Mutating a nanobody against a clostridial DUF6673 protein

The target is a DUF6673 domain-containing protein from Clostridia: MMKDDLTIWHIHGLELPLDIEEADTVEKYEAALAQLEQDVPEDKSAGAAAYIRAYCKAFRTFYDTLFGEGTAEQIFSGIPDHARRYTAVYGEFLTFVAKQAAQSQAESMQLKKKYLPKGGRR

The starting nanobody, numbered sequentially rather than by an antibody scheme: QVQLVESGGGMVQPGGSLRLSCAASGFTFSKYHMSWVRRAPGKGPEWVSTILSDGYNKNYADSVKGRFTISRDNAKNTLYLQMNSLKPEDTALYYCAAFPSTKLLTHWGQGTQVTVSS

Folding the sequences together gives this model.
Amino acid sequence: MMKDDLTIWHIHGLELPLDIEEADTVEKYEAALAQLEQDVPEDKSAGAAAYIRAYCKAFRTFYDTLFGEGTAEQIFSGIPDHARRYTAVYGEFLTFVAKQAAQSQAESMQLKKKYLPKGGRR
Amino acid sequence: QVQLVESGGGMVQPGGSLRLSCAASGFTFSKYHMSWVRRAPGKGPEWVSTILSDGYNKNYADSVKGRFTISRDNAKNTLYLQMNSLKPEDTALYYCAAFPSTKLLTHWGQGTQVTVSS
Repeated sequence: MMKDDLTIWHIHGLELPLDIEEADTVEKYEAALAQLEQDVPEDKSAGAAAYIRAYCKAFRTFYDTLFGEGTAEQIFSGIPDHARRYTAVYGEFLTFVAKQAAQSQAESMQLKKKYLPKGGRR
Repeated sequence: QVQLVESGGGMVQPGGSLRLSCAASGFTFSKYHMSWVRRAPGKGPEWVSTILSDGYNKNYADSVKGRFTISRDNAKNTLYLQMNSLKPEDTALYYCAAFPSTKLLTHWGQGTQVTVSS
């Protein structure tokens, strides 16, 4: 794709749409984040291997919630349950969101300057 | 109230270095992922780098990889960007941004100007 479409996440050969300017999408995204926080294990008390498996499973559920069942299997095809590799994919996902958020913030600031009354803070 | 205050910008010659800081208050800094974004005159925003709340997972735009280093000190509630081998195309207003772990809502600073010129 020649066009730089900020609403498409390109990961491991996949093209996964997520548009943070749609209300239904934001609701789904924030619900998925809340569930991810609950699913990620708090500590390694059950053992290192159990921690890694639960950690990776939490992220697989997150991507399947956002992008549809079976998506995580494609993202992590050929990748074992490995905490640092899963965290790296999440870093790439948040980078994708950050690019959209940067564009949205720049547009909001320009509109705020143009249309808000004098002294229109907070 | 959430505040993000960038500092450390300035004028520097090509090949020089600067270190940017972003001081955070009004939220639990150690729980947030942080990014640097820059905006050159007449251009749209360009994502520069992201560091996760763990302080170890870091990502960089290809244009800055190898020259810039993102870091954070969670005890001081401060995000950093070490910029080496600066080029005229690095000239921009640099912002820090904070991402809550459970919400889309992003907090933004006011920016600090970096100018790379002879």

All structures and outcomes here are computed predictions, and none comes from an experiment.

1. K103T changes the binder's Lys103, in CDR3, which lies against Glu30 on a target helix. My read against the starting design is a large loss in predicted affinity. Thr103 still contacts Glu30, so the contacts alone don't explain the drop, though removing a positive charge beside a carboxylate may contribute. The starting sequence remains the working design.

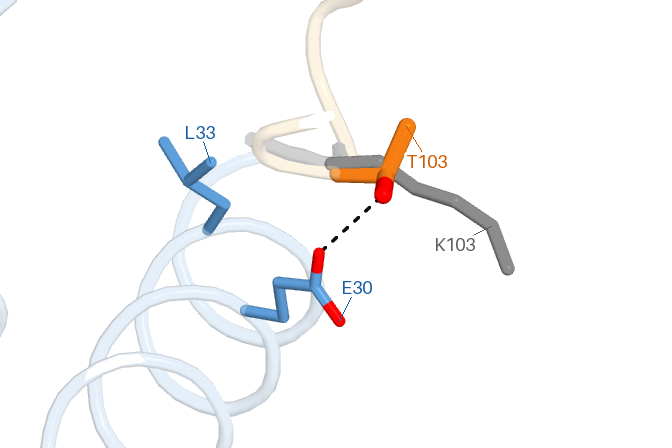
K103T beside target Glu30 and Leu33, with the old side chain in gray, the new one in orange and target residues in blue. In every panel, a dashed line is a polar contact in that particular model; the text follows the consensus of the predictions, so the two can differ.

2. S101Y, K103R and L104N change CDR3 together. Ser101 grazes target Leu33 and Glu37, Lys103 contacts target Glu30, and Leu104 nestles among target Ile20, Val26, Tyr29 and Glu30, with a backbone hydrogen bond to the last. The combination seems to hurt predicted binding badly. Tyr101 and Arg103 only brush Glu30, and Asn104 has no lasting contact. Binder Thr102 also leaves Glu37, while binder Leu52 picks up target Leu94. I suspect the polar asparagine, a poor substitute for leucine in a hydrophobic patch, but this mutant can't separate the three effects.

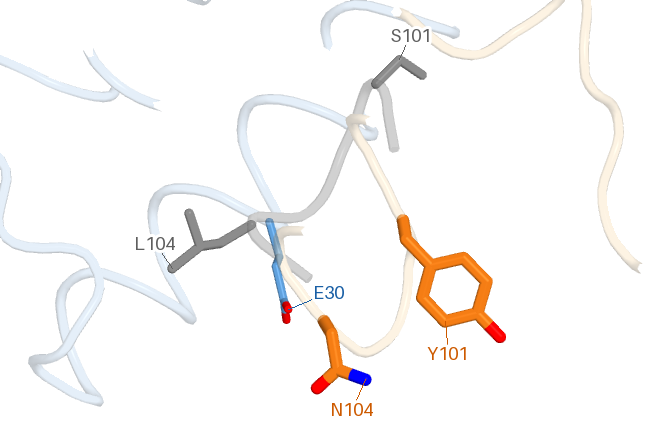
L104N and S101Y near target Glu30, with the old binder superimposed on the new pose.

3. T102F puts an aromatic ring at a CDR3 position that rests against target Glu37. I'd classify the prediction as strongly affinity-reducing. The pose shifts and Phe102 reaches target Ile20, while binder Pro100 gains contact with target Leu33 and a backbone hydrogen bond to target Tyr29. In exchange, binder Leu104 loses target Ile20 and Val26, and binder Lys103 loses target Glu30. The ring appears to compete for a patch that Leu104 already fills.

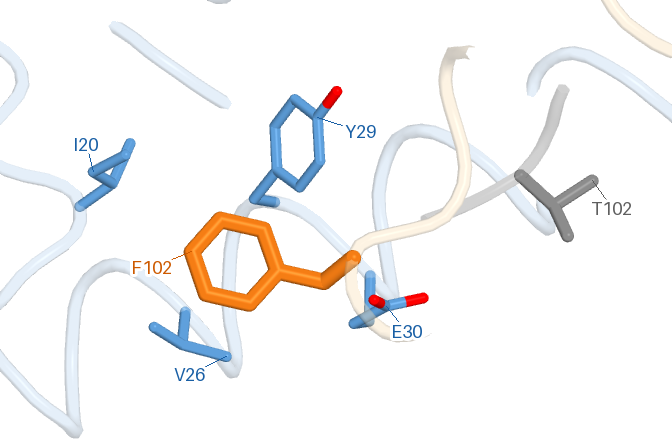
T102F with target Ile20, Val26, Tyr29 and Glu30, the old binder overlaid on the new pose.

4. N57S shortens a CDR2 residue that sits against target Thr87. Compared with the working design, this variant is predicted to be a weaker binder. Ser57 hardly reaches Thr87, so it is probably too small to preserve the packing.

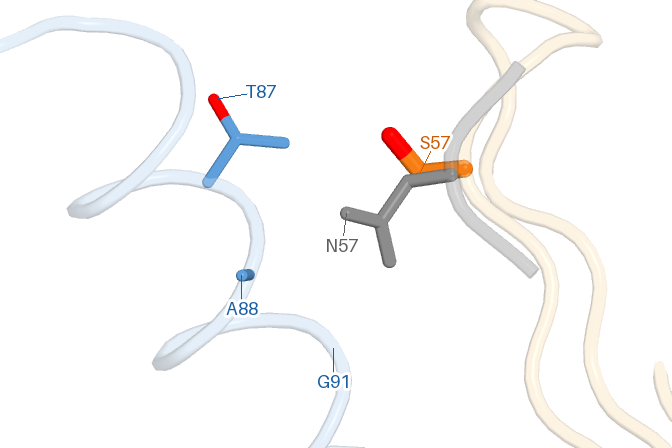
N57S facing target Thr87, Ala88 and Gly91.

5. N57T replaces the same asparagine, next to target Thr87, with a branched side chain. Here's my read: probably a gain in modelled affinity. Thr57 keeps the Thr87 contact, and nearby binder Asn59 gains a hydrogen bond to target Glu92. Threonine has a methyl group that serine lacks, which may maintain the packing and steady this stretch of CDR2. N57T joins the working design.

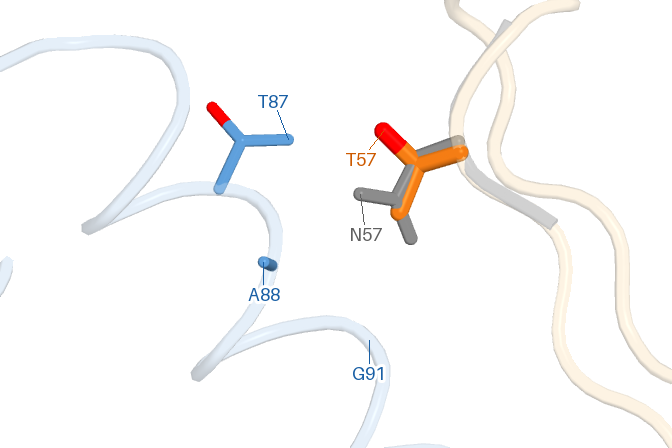
N57T facing target Thr87, Ala88 and Gly91.

6. L52D puts an acid in CDR2 where leucine covers target Gly91. This one looks very damaging to predicted binding. The model can't place the mutant reliably on the target, so there are no new contacts to interpret. A helical glycine leaves a shallow hollow that leucine can fill, and burying a carboxylate there would plausibly be costly.

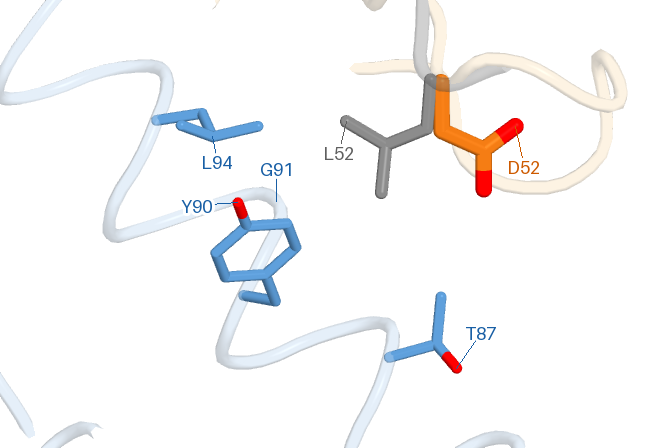
L52D laid onto the earlier design's pose, near target Thr87, Tyr90, Gly91 and Leu94.

7. F99I swaps out a CDR3 ring that touches target Val97 and Ala98 in the working design. The prediction classifies as roughly affinity-neutral, and Phe99 stays. Ile99 only skims Ala98, and the hydrogen bond from binder Asn59 to target Glu92 disappears. Apparently neither the ring nor that bond is indispensable.

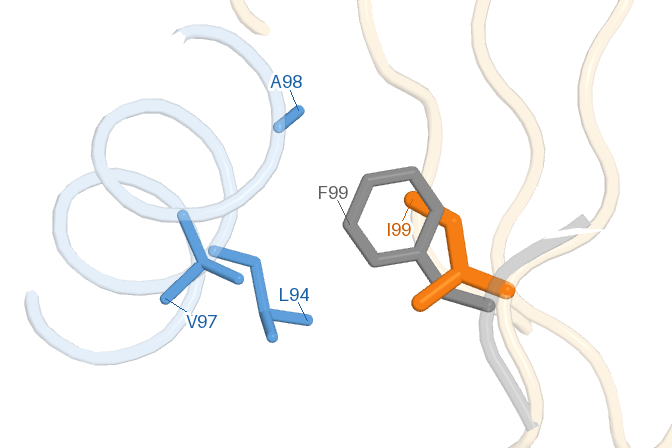
F99I opposite target Leu94, Val97 and Ala98.

8. N59V removes the CDR2 amide that hydrogen-bonds to target Glu92. Set against the working design, the variant is computed to bind far more weakly. Val59 makes only glancing contact with target Gly91, Glu92 and Thr95. Its side chain can't donate a hydrogen bond, but F99I loses that bond at no clear cost, so valine's shape or greasiness probably matters too.

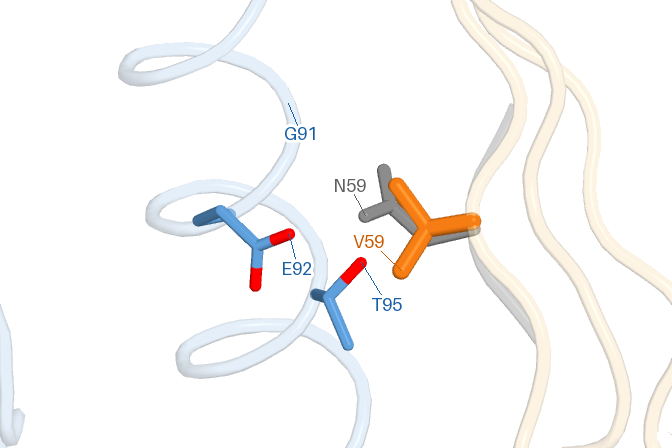
N59V beside target Gly91, Glu92 and Thr95.

9. N59Y replaces that same partner of target Glu92 with a large polar ring. I read the prediction as a large loss in affinity. Tyr59 lies against target Ala88 and Gly91 and hydrogen-bonds to the Ala88 backbone, while binder Lys103 loses target Glu30. Accommodating the ring may disturb the fit elsewhere, outweighing the new local contacts.

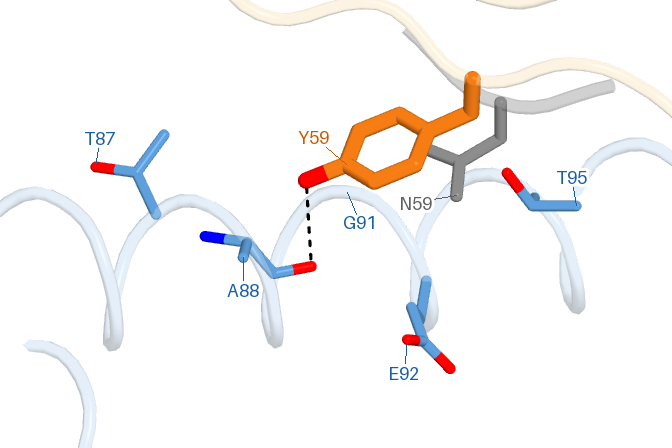
N59Y among target Thr87, Ala88, Gly91, Glu92 and Thr95.

10. S101R lengthens a CDR3 residue that only just reaches target Leu33 and Glu37. The mutation seems to help predicted binding. Arg101 forms a salt bridge with Glu37, with no other contacts lost. Arginine likely supplies both the reach and the complementary charge that serine lacks. The working design now carries N57T and S101R.

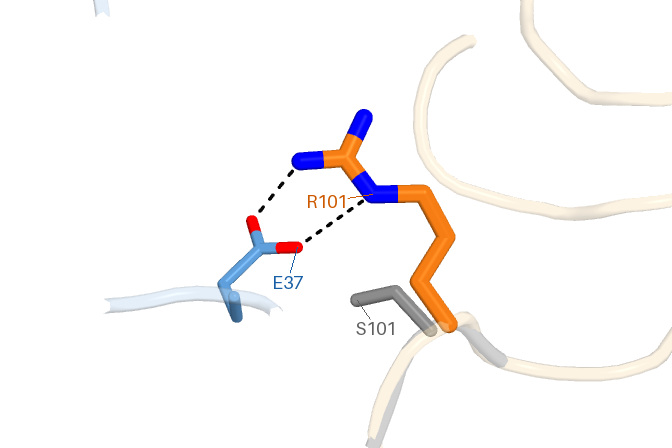
S101R next to target Glu37.

11. L52T puts a smaller, uncharged polar residue in place of the CDR2 leucine over target Gly91. Its predicted class is strongly affinity-reducing. Thr52 gives up Gly91 and merely grazes target Leu94, and binder Leu104 loses its packing against target Glu30. Taken with L52D, this suggests that the site needs hydrophobic reach, and that avoiding a charge isn't enough.

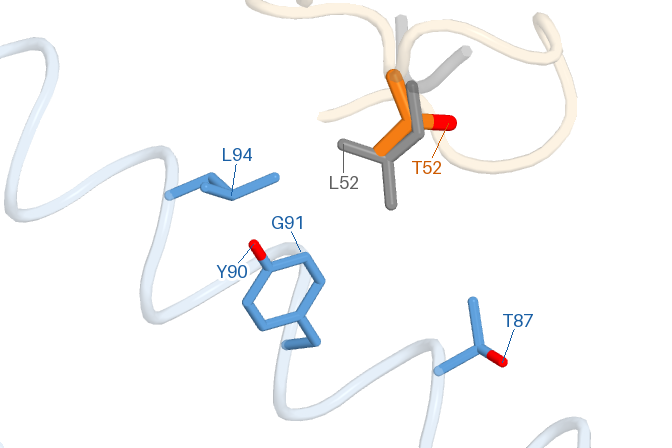
L52T near target Thr87, Tyr90, Gly91 and Leu94.

12. K103S trims the CDR3 lysine lying along target Glu30. The variant is expected to bind more weakly than the working design. Ser103 does hydrogen-bond to Glu30, but that apparently fails to make up for lysine's charge and longer contact surface.

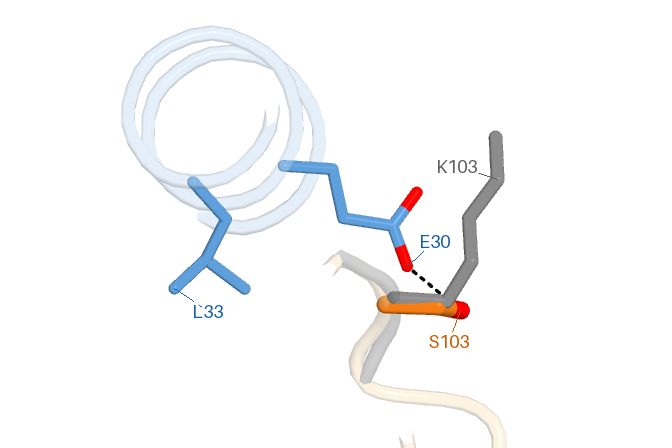
K103S beside target Glu30 and Leu33.

13. N59D turns the CDR2 amide bonded to target Glu92 into an acid of nearly the same shape. My read is a steep drop in computed affinity. Asp59 loses the bond and keeps only a faint contact with target Thr95. With size almost unchanged, repulsion from Glu92 is the likeliest reason.

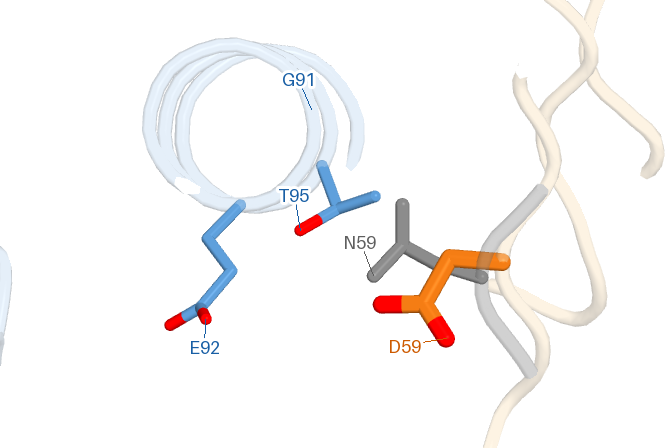
N59D beside target Gly91, Glu92 and Thr95.

14. L52V, D54N and N59D all fall in CDR2, where Leu52 covers target Gly91, Asp54 brushes target Thr87 and Asn59 bonds to target Glu92. Together they seem to hurt modelled binding severely. The pose shifts: Val52 meets target Leu94 and Thr95, Asn54 has no stable partner, and Asp59 touches Thr95 and forms a salt bridge with target Lys99. In the binder's framework, Pro45 and Trp47 gain backbone hydrogen bonds to target Gln103, and Pro45 reaches target Glu107. However, binder Val37 and Pro45 lose target Ala102, and Trp47 loses Thr95. The new seating may simply fit less well. No one mutation can be blamed, although N59D is already unfavorable alone.

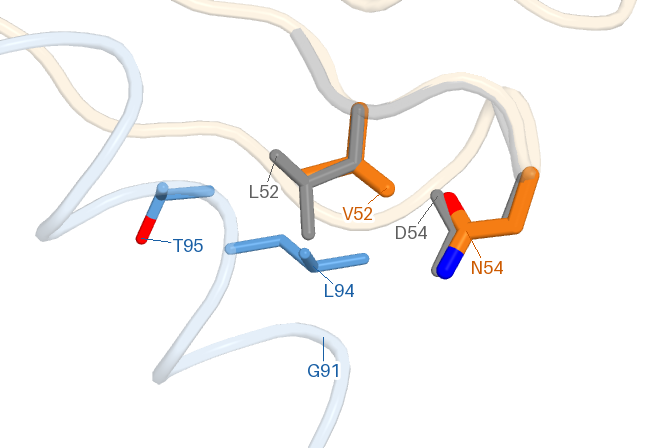
L52V and D54N with target Gly91, Leu94 and Thr95, the old binder superimposed on the new pose.

15. F99M exchanges the CDR3 ring resting on target Ala98 for a flexible hydrophobic chain. I'd file this prediction as affinity-neutral. Met99 keeps the Ala98 contact, which, together with F99I, suggests that the position accepts several sizeable nonpolar shapes. The working design retains Phe99.

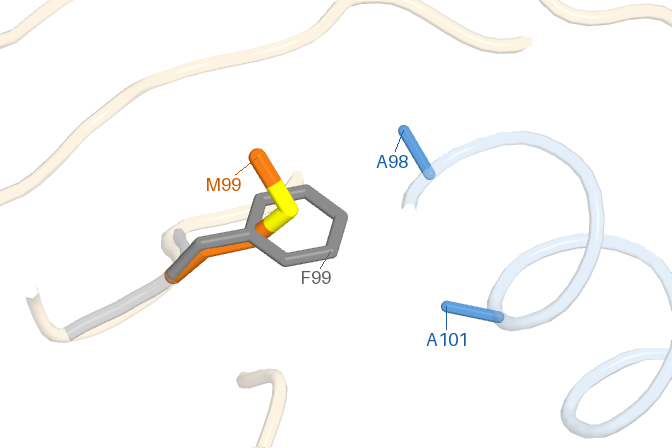
F99M opposite target Ala98 and Ala101.

16. F99V, R101K and L105N alter CDR3, where Phe99 contacts target Ala98, Arg101 pairs with target Glu37 and Leu105 lightly touches target Glu30. This variant is predicted to be a much weaker binder than the working design. Lys101 preserves the salt bridge, but neither Val99 nor Asn105 holds a target contact. Binder Leu52 also comes off target Gly91, and binder Leu104 loses its packing against Glu30. Losing hydrophobic bulk at 99 and 105 may loosen the interface, though none of these mutations is tested alone.

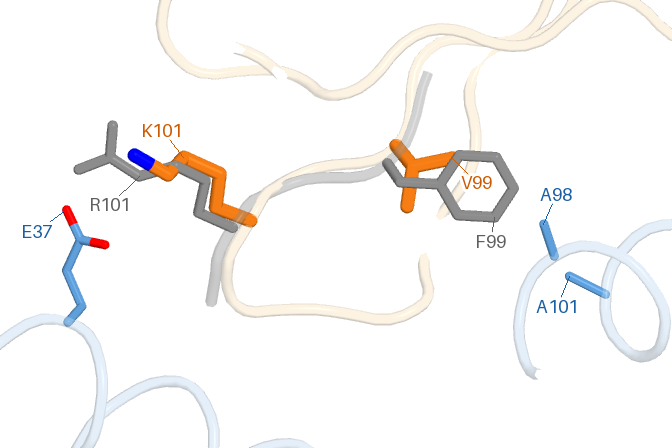
R101K and F99V with target Glu37, Ala98 and Ala101.

17. S35V, K103T and T106L span two loops. Ser35 in CDR1 grazes target Ala98, while in CDR3 Lys103 lies against target Glu30 and Thr106 skims target Ala101. My read on the set is a probable gain in predicted affinity. Val35 still only grazes Ala98, Thr103 hydrogen-bonds to Glu30, and Leu106 settles onto Ala101 with a backbone hydrogen bond to target Gln105. Binder Thr50 gains a hydrogen bond to target Thr95, binder Phe99 gains target Leu94 and Val97, and binder Thr102 loses target Glu37. A closer fit along the helix bearing Ala101 is a plausible reason. Since K103T alone fares badly in the starting design, its companions may compensate for it or change its surroundings, but the credit can't be divided. All three enter the working design.

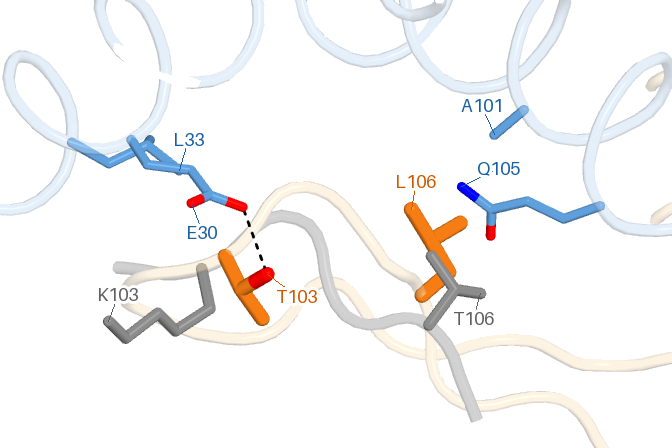
K103T and T106L with target Glu30, Leu33, Ala101 and Gln105.

The best design overall carries S35V, N57T, S101R, K103T and T106L. It has a confidently modelled interface and is predicted to bind far better than the start.

Its sequence is: QVQLVESGGGMVQPGGSLRLSCAASGFTFSKYHMVWVRRAPGKGPEWVSTILSDGYTKNYADSVKGRFTISRDNAKNTLYLQMNSLKPEDTALYYCAAFPRTTLLLHWGQGTQVTVSS

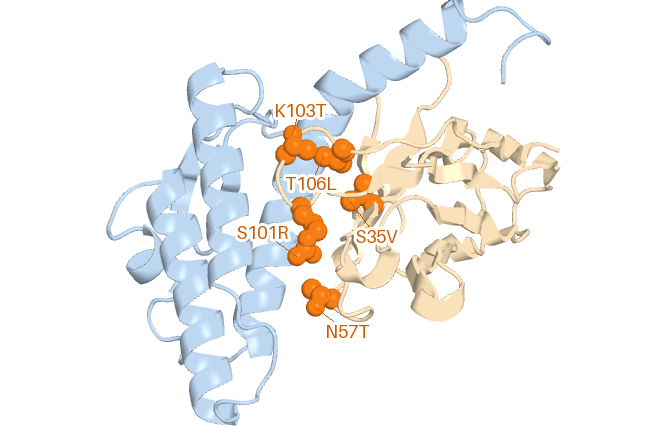
The whole final complex, with the target in pale blue, the binder in pale orange and side chains that differ from the start as orange spheres.

So what does this target want? Around target Ile20 to Glu37, the predictions favor a hydrophobic anchor flanked by partners for the acids. Binder Leu104 fills the patch of target Ile20, Val26 and Tyr29, and a long positive side chain at binder 101 pairs with target Glu37. At binder 103, facing target Glu30, lysine is preferred over serine or threonine as single swaps, and threonine comes out ahead only alongside S35V and T106L.

Along the helical stretch from target Arg84 to Lys113, the predictions favor close nonpolar packing with a few neutral hydrogen-bonding groups. In CDR2, that means Leu52 over target Gly91, Thr57 against target Thr87, and asparagine at 59, which beats every replacement tried even though its bond to target Glu92 isn't among the final contacts. In CDR3, position 99 accepts phenylalanine, methionine or isoleucine, and Leu106 covers target Ala101. The binder's framework carries part of this face too, with Trp47 on target Thr95 and Lys99, and Val37, Pro45 and Trp108 gathered around target Ala102.

The predictions argue against short polar or acidic residues at binder 52, serine at 57, an acid, valine or tyrosine at 59, and phenylalanine at 102. Asparagine at 104 or 105 also looks risky, though that evidence comes only from combined mutations. Be wary of any new contact that displaces existing packing, since several mutants here gain a hydrogen bond or salt bridge and still lose predicted affinity.